# Mutating a nanobody against a periplasmic heavy metal sensor

The site on this periplasmic heavy metal sensor, from a Deltaproteobacteria bacterium, mixes greasy and polar side chains on helices flanked by proline-rich loops. A binder must cover the hydrophobic surface without burying polar groups unpaired. Structures and changes in binding here all come from a computational model judging predicted interfaces, not from measurement.

Target sequence: MTHVSRATLIMVLMGWLAPAWAGPPDGMGGPGMMESGPPPGPPAFLKQVFPPKLVMEHQQEIGLRPAQVDAIKQAMHEAQQQLVDLQWRLDAESEALGKLLAADHVDEAAVLAKLGQVTAIEQQVKKVNFTLLVRIKNQLDSQQQEKLRALRPAHPFGPPGGPPP

Starting nanobody: EVQLVESGGGLVQAGGSLRLSCAASGFPLRNYTATWYRQAPGKEREWVAAIDTGGITSYADSVKGRFTISRDNSKNTVYLQMNSLKPEDTAVYYCNVANPLFIFLGDEYWGQGTQVTVSS

Backbone model:
């Protein structure tokens, strides 16, 4: 089975999160953006939110109240449950798309319909992840957010800056 | 127990080859993107190569054409084949794996690193 559909889906989702994702090689319209190093950093809008790991690692430092901790843990749990289901559905639909593409004569209408189902699952994954980030941010007051900005590592979505060698 | 372990480092002459392995236990790698990083003494950690769950690879410019990342999901292992090694490739090499659907929930693992030393 070909891995094309899963790779495409992961690149779209990973476009904000992994060094292998930088968007098209031409970046800001320039092909040279990829020539001398890793992809550009995460999109600027991700600097406006706080990943759950950052928040939970600094609970004491930012003065997280028990009700906030409970709400964040609940949001994380709900996201995890949805993502487990979505991963299984994505695997199944991507496999089905691969089977349609494996035929010597490919049914265009069937492929495009299946692709639509795959893309809809990808959209749901993105929504679940953004819902999590929004719910976490909305639990934090302005002082807590300011403290987290000071604690944020230089590359929160790239190579770990945390564990010392 | 859940672990990610690098191996295959060592001392090699310039122009030589090494194959690094990144083996997972306690969880299946097939849903994880894998990335190799390296850190030379006195330098910041830098990205080297990545392979996604579908097998699509990408490389830093400094290693293109010399290094090849691959995966074998049946052995739960990711590899970095390093050919035409240069002294500037000397570093501790780290393996990272992350499930891209769960990236904000911390479904991510790091190895402890394996030393690669390239002598001239």
């Amino acid at each position: 089975m070909t891995h094309v559909s899963r790779a495409t889906l992961i690149m779209v989702l990973m476009g904000w999160l992994a060094p292998a994702w930088a968007g098209p090689p031409d970046g800001m319209g320039g092909p040279g953006m990829m020539e001398s190093g890793p992809p550009p950093g995460p999109p600027a809008f991700l600097k406006q939110v706080f990943p759950p790991k950052l928040v939970m690692e600094h609970q004491q430092e930012i003065g997280l109240r028990p009700a906030q901790v409970d709400a964040i843990k609940q949001a994380m749990h709900e996201a995890q449950q949805q993502l487990v289901d979505l991963q299984w559905r994505l695997d199944a639909e991507s496999e089905a798309l691969g089977k349609l593409l494996a035929a010597d004569h490919v049914d265009e209408a069937a492929v495009l319909a299946k692709l639509g189902q795959v893309t809809a699952i990808e959209q749901q994954v993105k929504k679940v992840n953004f819902t999590l980030l929004v719910r976490i941010k909305n639990q934090l007051d302005s002082q807590q957010q300011e403290k987290l900005r000071a604690l944020r590592p230089a590359h929160p979505f790239g190579p770990p800056g945390g564990p010392p060698p | 127990e859940v672990q990610l372990v690098e191996s295959g480092g060592g001392l090699v002459q310039a122009g030589g080859s090494l194959r690094l392995s990144c083996a997972a236990s306690g969880f299946p790698l097939r849903n994880y993107t894998a990335t190799w990083y390296r850190q030379a003494p006195g330098k910041e950690r830098e990205w080297v190569a990545a392979i996604d769950t579908g097998g699509i690879t990408s490389y830093a410019d400094s290693v293109k054409g010399r290094f090849t990342i691959s995966r074998d999901n049946s052995k739960n292992t990711v590899y970095l084949q390093m050919n035409s090694l240069k002294p500037e490739d000397t570093a501790v090499y780290y393996c990272n794996v992350a499930n891209p659907l769960f990236i904000f929930l911390g479904d991510e693992y790091w190895g402890q690193g394996t030393q690669v030393t390239v002598s001239s």

Numbering runs sequentially along each chain, not by an antibody scheme. At the start, the binder's CDR3 loop makes most of the contacts: Asn99 hydrogen-bonds to target Gln87, and residues 101 to 105 lie mainly against the helices. Each candidate is built on, and compared with, the best design so far.

1. Provided Gly54Leu and Ile103Pro are present, the binder's hold is predicted to tighten. In CDR2, Gly54 only grazes target Ala7, whereas leucine covers Ala7, Thr8 and Met11. In CDR3, residue 103 moves from target Leu17 to Asn129 as the pose shifts. Added hydrophobic contact or a stiffer loop could be responsible. Both mutations are kept.

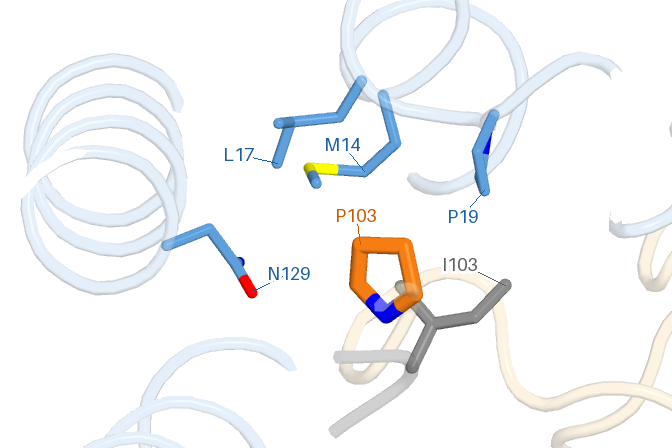
Ile103Pro beside target Leu17 and Asn129, with the old side chain gray, the new one orange and target residues blue. Only one of the repeated predictions is pictured each time, with dashes for its possible hydrogen bonds; some don't hold up in repeat predictions, and the text doesn't count them.

2. Leu54Val with Tyr59His leaves predicted binding basically where it was. The shorter valine loses target Ala7, Thr8 and Met11, residue 59 stays marginal near target Glu35, and binder Asp61 picks up target Ser36. The leucine's contacts seem dispensable or compensated. Neither mutation is kept.

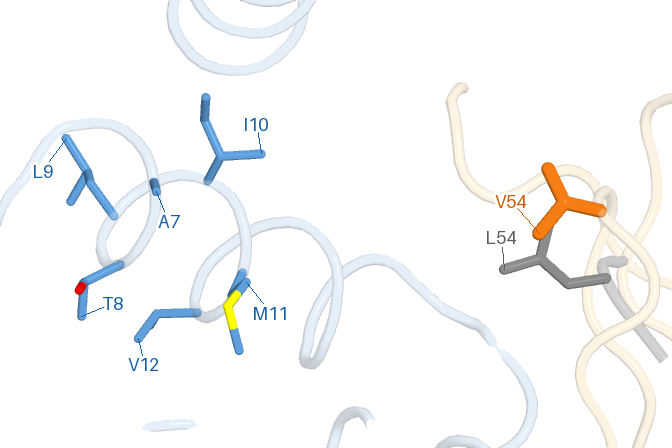
Leu54Val with target residues Ala7 through Val12.

3. Modelling Asn31Arg places it above the best design so far. The CDR1 asparagine now only brushes target Gln87 and Asp91, while arginine lies against the first and forms a salt bridge with the second. Its reach and positive charge probably explain the gain, which comes even though binder Leu54 leaves target Ala7. Arg31 is carried forward.

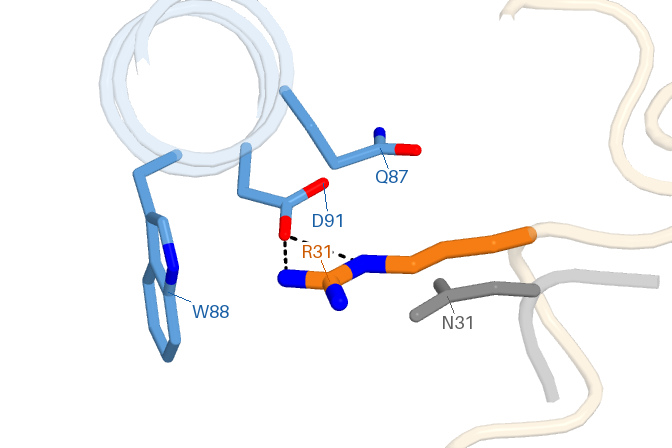
Asn31Arg with target Gln87, Trp88 and Asp91.

4. The Phe102Ser mutant looks like a large step backward in predicted binding. The CDR3 phenylalanine covers target Leu83 and Val84, but serine scarcely reaches Leu83. A small polar group presumably leaves this greasy helical patch exposed. Phe102 stays.

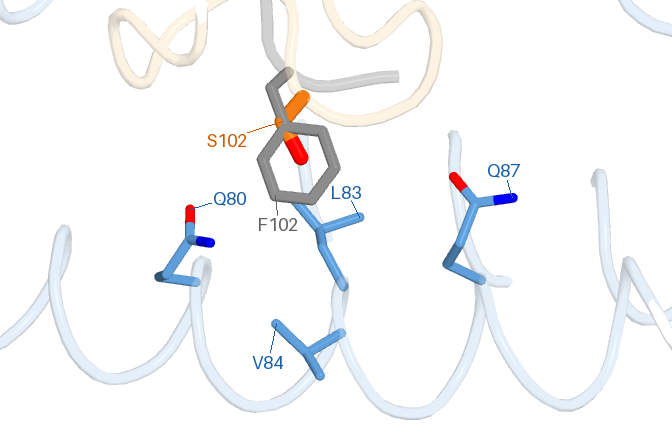
Phe102Ser with target Gln80, Leu83, Val84 and Gln87.

5. The computed verdict on Phe102Ile is sharply reduced binding. Isoleucine keeps target Leu83 but misses Val84, and the pose shift takes binder Leu101 off target Val125. Hydrophobicity alone seems insufficient, and the ring's breadth may be what matters. The mutation is dropped.

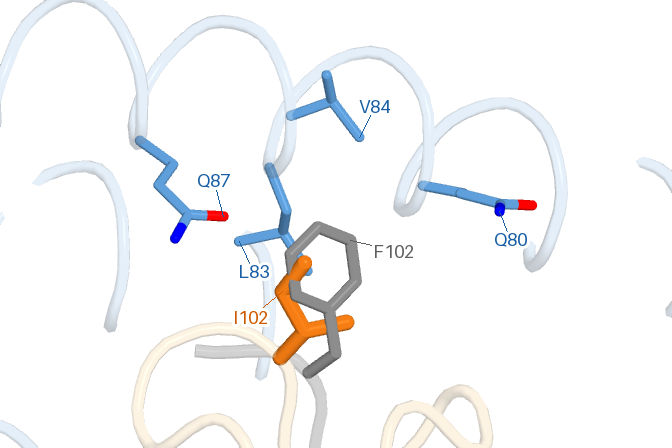
Phe102Ile with target Gln80, Leu83, Val84 and Gln87.

6. With Ile56Gln and Leu105Tyr present, the hold is expected to loosen. Residue 56 in CDR2 goes from no steady contact to grazing target Ala18. Leu105 touches target Met76, Ala79, Gln80 and Leu132, while tyrosine keeps only Met76 and Gln80 and hydrogen-bonds to their backbone. Binder Phe102 and Phe104 gain contacts, so the loss has no obvious explanation. The pair is set aside.

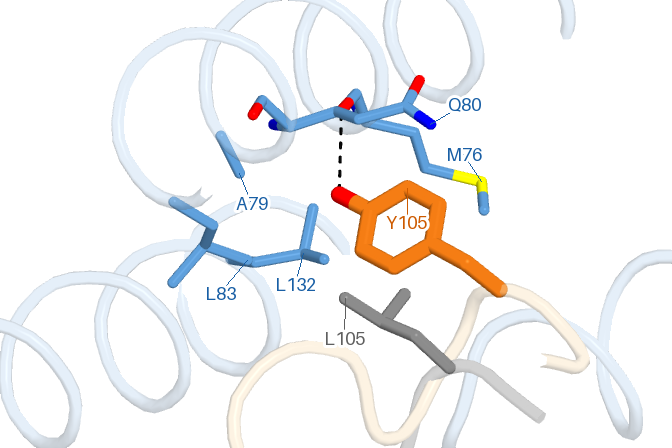
Leu105Tyr with target Met76, Ala79, Gln80, Leu83 and Leu132.

7. Leu54Gln with Phe102Gln pushes predicted binding downward. Residue 54 loses target Val12, its current partner, and residue 102 retains target Leu83 but loses Val84. The latter echoes the other Phe102 replacements, though the two effects cannot be separated. Neither is kept.

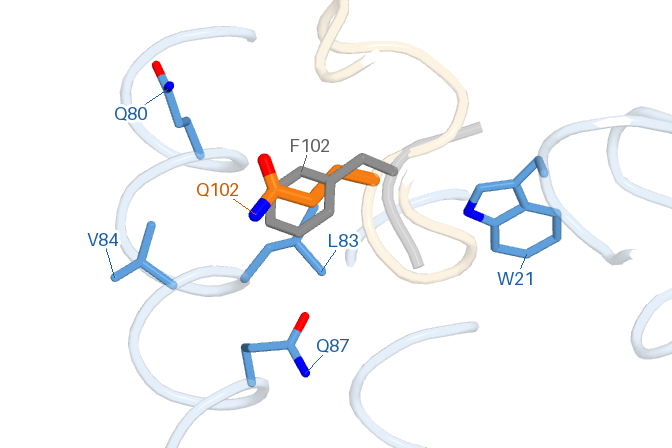
Phe102Gln with target Trp21, Gln80, Leu83, Val84 and Gln87.

8. Modelling puts Gly55Gln with Glu108Tyr below the best design so far. Glutamine in CDR2 just reaches target Thr8, and tyrosine in CDR3 rests on target Pro160, which glutamate only skims. Binder Trp110 also gains contacts with that loop. These additions do not explain the decline, though losing glycine's backbone freedom might. Both are dropped.

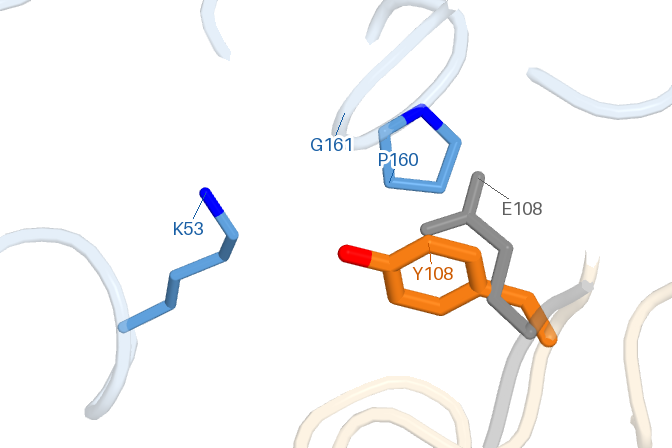
Glu108Tyr with target Lys53, Pro160 and Gly161.

9. The Ile56Gln, Leu101Val mutant looks like an improvement in the model. Gln56 only skirts target Met11, where isoleucine has no steady partner. Valine at 101 trades target Leu90 for Leu83 while keeping Gln87, Val125 and the backbone hydrogen bond to Asn129. Binder Trp110 gains target Pro164. The compact valine may seat CDR3 better, but neither mutation is isolated. Both are carried forward.

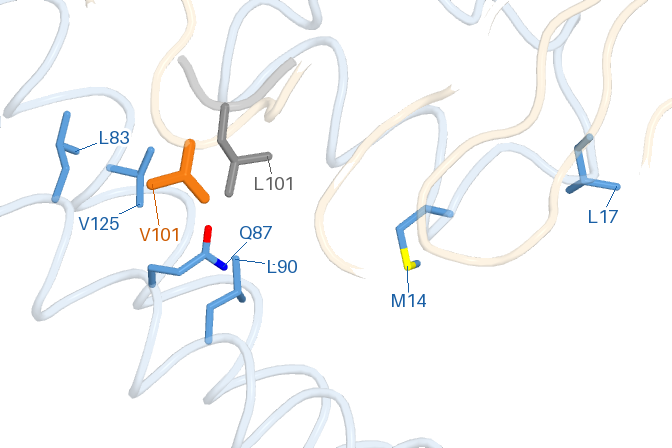
Leu101Val with target Leu83, Gln87, Leu90 and Val125.

10. The predicted verdict on Pro100Leu with Leu105Ile is greatly reduced binding. The model cannot place this candidate reliably, so its contacts are unknown. Beforehand, Pro100 only grazes target Val125, and Leu105 sits among Met76, Ala79, Gln80 and Leu132. Removing a proline or adding a beta branch could distort CDR3. Neither is kept.

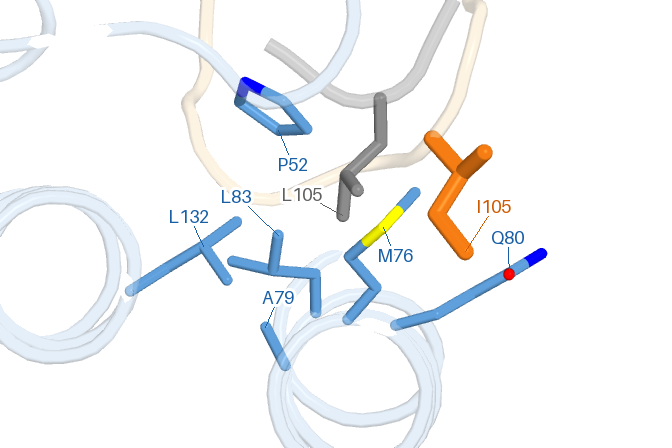
Leu105Ile laid onto the earlier design's pose, with target Met76, Ala79, Gln80 and Leu132.

11. Given Leu54Ile and Pro103Ser, the modelled hold loosens. Leu54 by now has no steady partner, and isoleucine finds target Met14, while binder Ser58 gains target Met34. Serine at 103, however, nearly loses the contact proline makes with target Asn129. That contact, or proline's rigidity, may outweigh the peripheral gains. The pair is discarded.

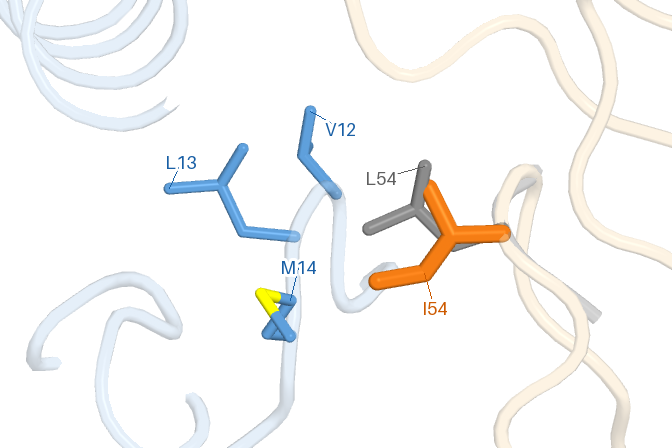
Leu54Ile with target Val12, Leu13 and Met14.

12. Asp52Pro with Phe102Leu drives predicted binding steeply downward. Proline in CDR2 grazes target Met11, where aspartate has no steady contact. Leucine at 102 holds target Leu83 without Val84, like isoleucine and glutamine. New contacts with target Trp21 and Pro24 do not compensate. The missing ring is a likely cause, although the proline may contribute. Both are dropped.

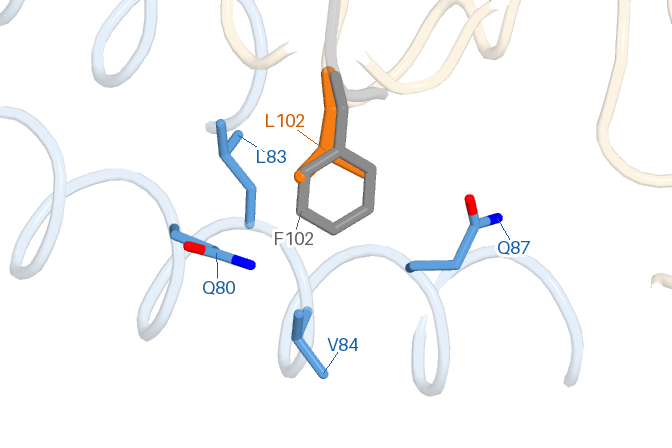
Phe102Leu with target Gln80, Leu83, Val84 and Gln87.

13. Glu108Asp is computed to be about level with the best design so far. The shorter acid moves from target Pro160, where glutamate now rests, to Met11, and binder Lys64 hydrogen-bonds to the backbone of target Glu35. Exchanging these loop-side contacts seems to matter little. Glu108 stays.

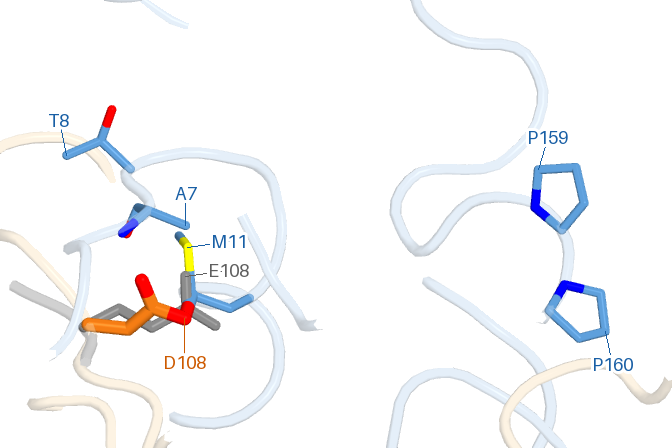
Glu108Asp with target Met11, Pro159 and Pro160.

14. The Thr33Ser, Asn96Thr mutant looks like a wash in the prediction. Neither original residue has a steady partner. Ser33 in CDR1 only brushes target Met11, and Thr96 at the base of CDR3 remains unengaged, so little change is unsurprising. Neither is kept.

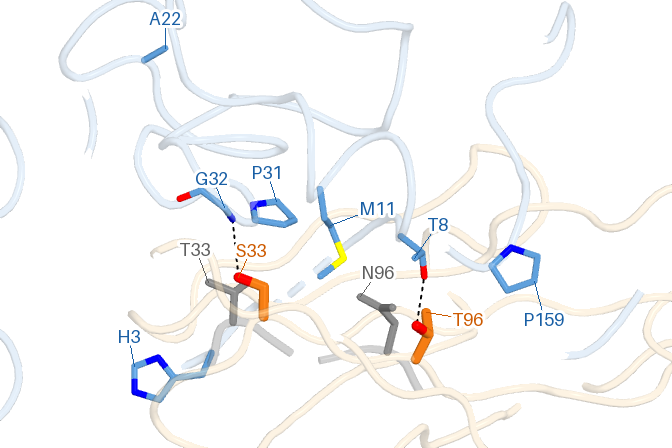
Thr33Ser and Asn96Thr, with target residues including Thr8, Met11 and Pro159.

15. For Val101Leu with Leu105Ser, the model's verdict is much weaker binding. Leucine at 101 regains target Leu90 but gives up Leu83 and Val125. Serine at 105 loses target Met76 and Gln80 and only skims Ala79, Leu83, Asn129 and Leu132. Binder Trp110 also leaves target Pro160. Since earlier designs accommodate Leu101, the underfilled space at 105 is the likelier problem. Both are dropped.

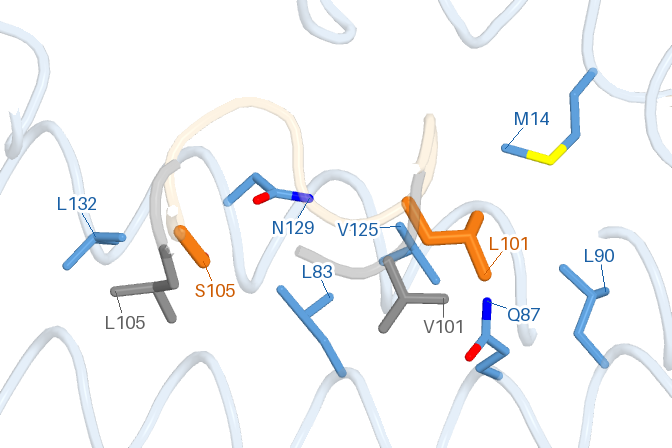
Val101Leu and Leu105Ser with target Leu83, Leu90, Val125, Asn129 and Leu132.

16. Provided Asp52Trp and Leu105Tyr are present, the hold is expected to tighten. Tryptophan replaces an unengaged aspartate and rests on target Pro24, a common pairing of aromatic ring and proline. Tyr105 again gives up target Ala79 and Leu132 for backbone hydrogen bonds to Met76 and Gln80. Binder Phe102 adds target Gln87, and Phe104 adds Pro51. The tyrosine makes the same contacts in candidate 6, which fares worse, so the gain may depend on Trp52 or on Val101 now being present. Both mutations are kept.

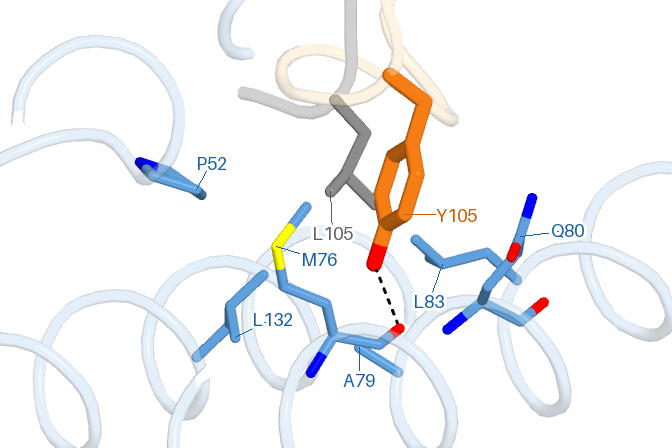
Leu105Tyr with target Pro52, Met76, Ala79, Gln80 and Leu132.

17. Arg31His with Val101Leu pushes predicted binding far downward. No reliable pose emerges, so the new contacts cannot be read. Histidine is shorter than arginine and mostly neutral, making it unlikely to preserve the salt bridge to target Asp91. Leucine may also disturb valine's fit against target Leu83 and Val125. Neither is kept.

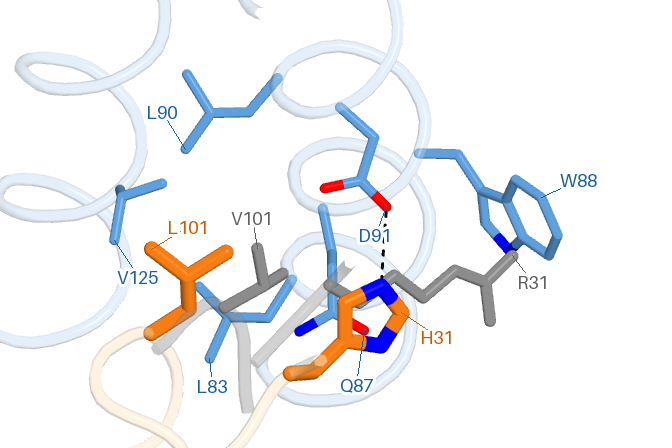
Val101Leu and Arg31His with target Leu83, Gln87, Asp91 and Val125.

The best design overall is candidate 16, which carries Asn31Arg, Asp52Trp, Gly54Leu, Ile56Gln, Leu101Val, Ile103Pro and Leu105Tyr. Its predicted binding is far better than that of the start, and its interface is modelled with confidence.

Final nanobody: EVQLVESGGGLVQAGGSLRLSCAASGFPLRRYTATWYRQAPGKEREWVAAIWTLGQTSYADSVKGRFTISRDNSKNTVYLQMNSLKPEDTAVYYCNVANPVFPFYGDEYWGQGTQVTVSS

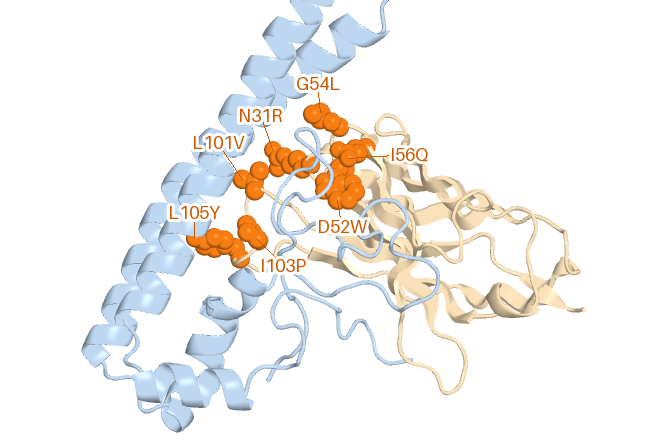
The final complex, with the target pale blue, the binder pale orange and side chains that differ from the start as orange spheres.

On this target, the predictions favor a largely hydrophobic CDR3 against the helices, secured by a few polar bonds. The best-supported choices are phenylalanine at binder position 102, spanning target Leu83 and Val84, and arginine at 31, reaching target Asp91. Binder Asn99 hydrogen-bonds to target Gln87, and Phe104 covers target Pro51, Pro52, Asn129 and Leu133, though neither is varied here.

With less certainty, since they arrive in pairs, the predictions favor a compact valine at 101, proline at 103 against target Asn129, tryptophan at 52 on target Pro24, and a large side chain at 105 beside target Met76 and Gln80, where tyrosine's value depends on context. Framework aromatics Tyr37, Trp47, Tyr94 and Trp110 rest on the target's loop prolines.

The predictions argue against small, polar or aliphatic replacements for Phe102. They also disfavor the combinations that remove Arg31, Pro100 or Pro103, or put serine or isoleucine at 105. Extra contacts from binder positions 54, 55 and 108 are no reliable route to better predicted binding.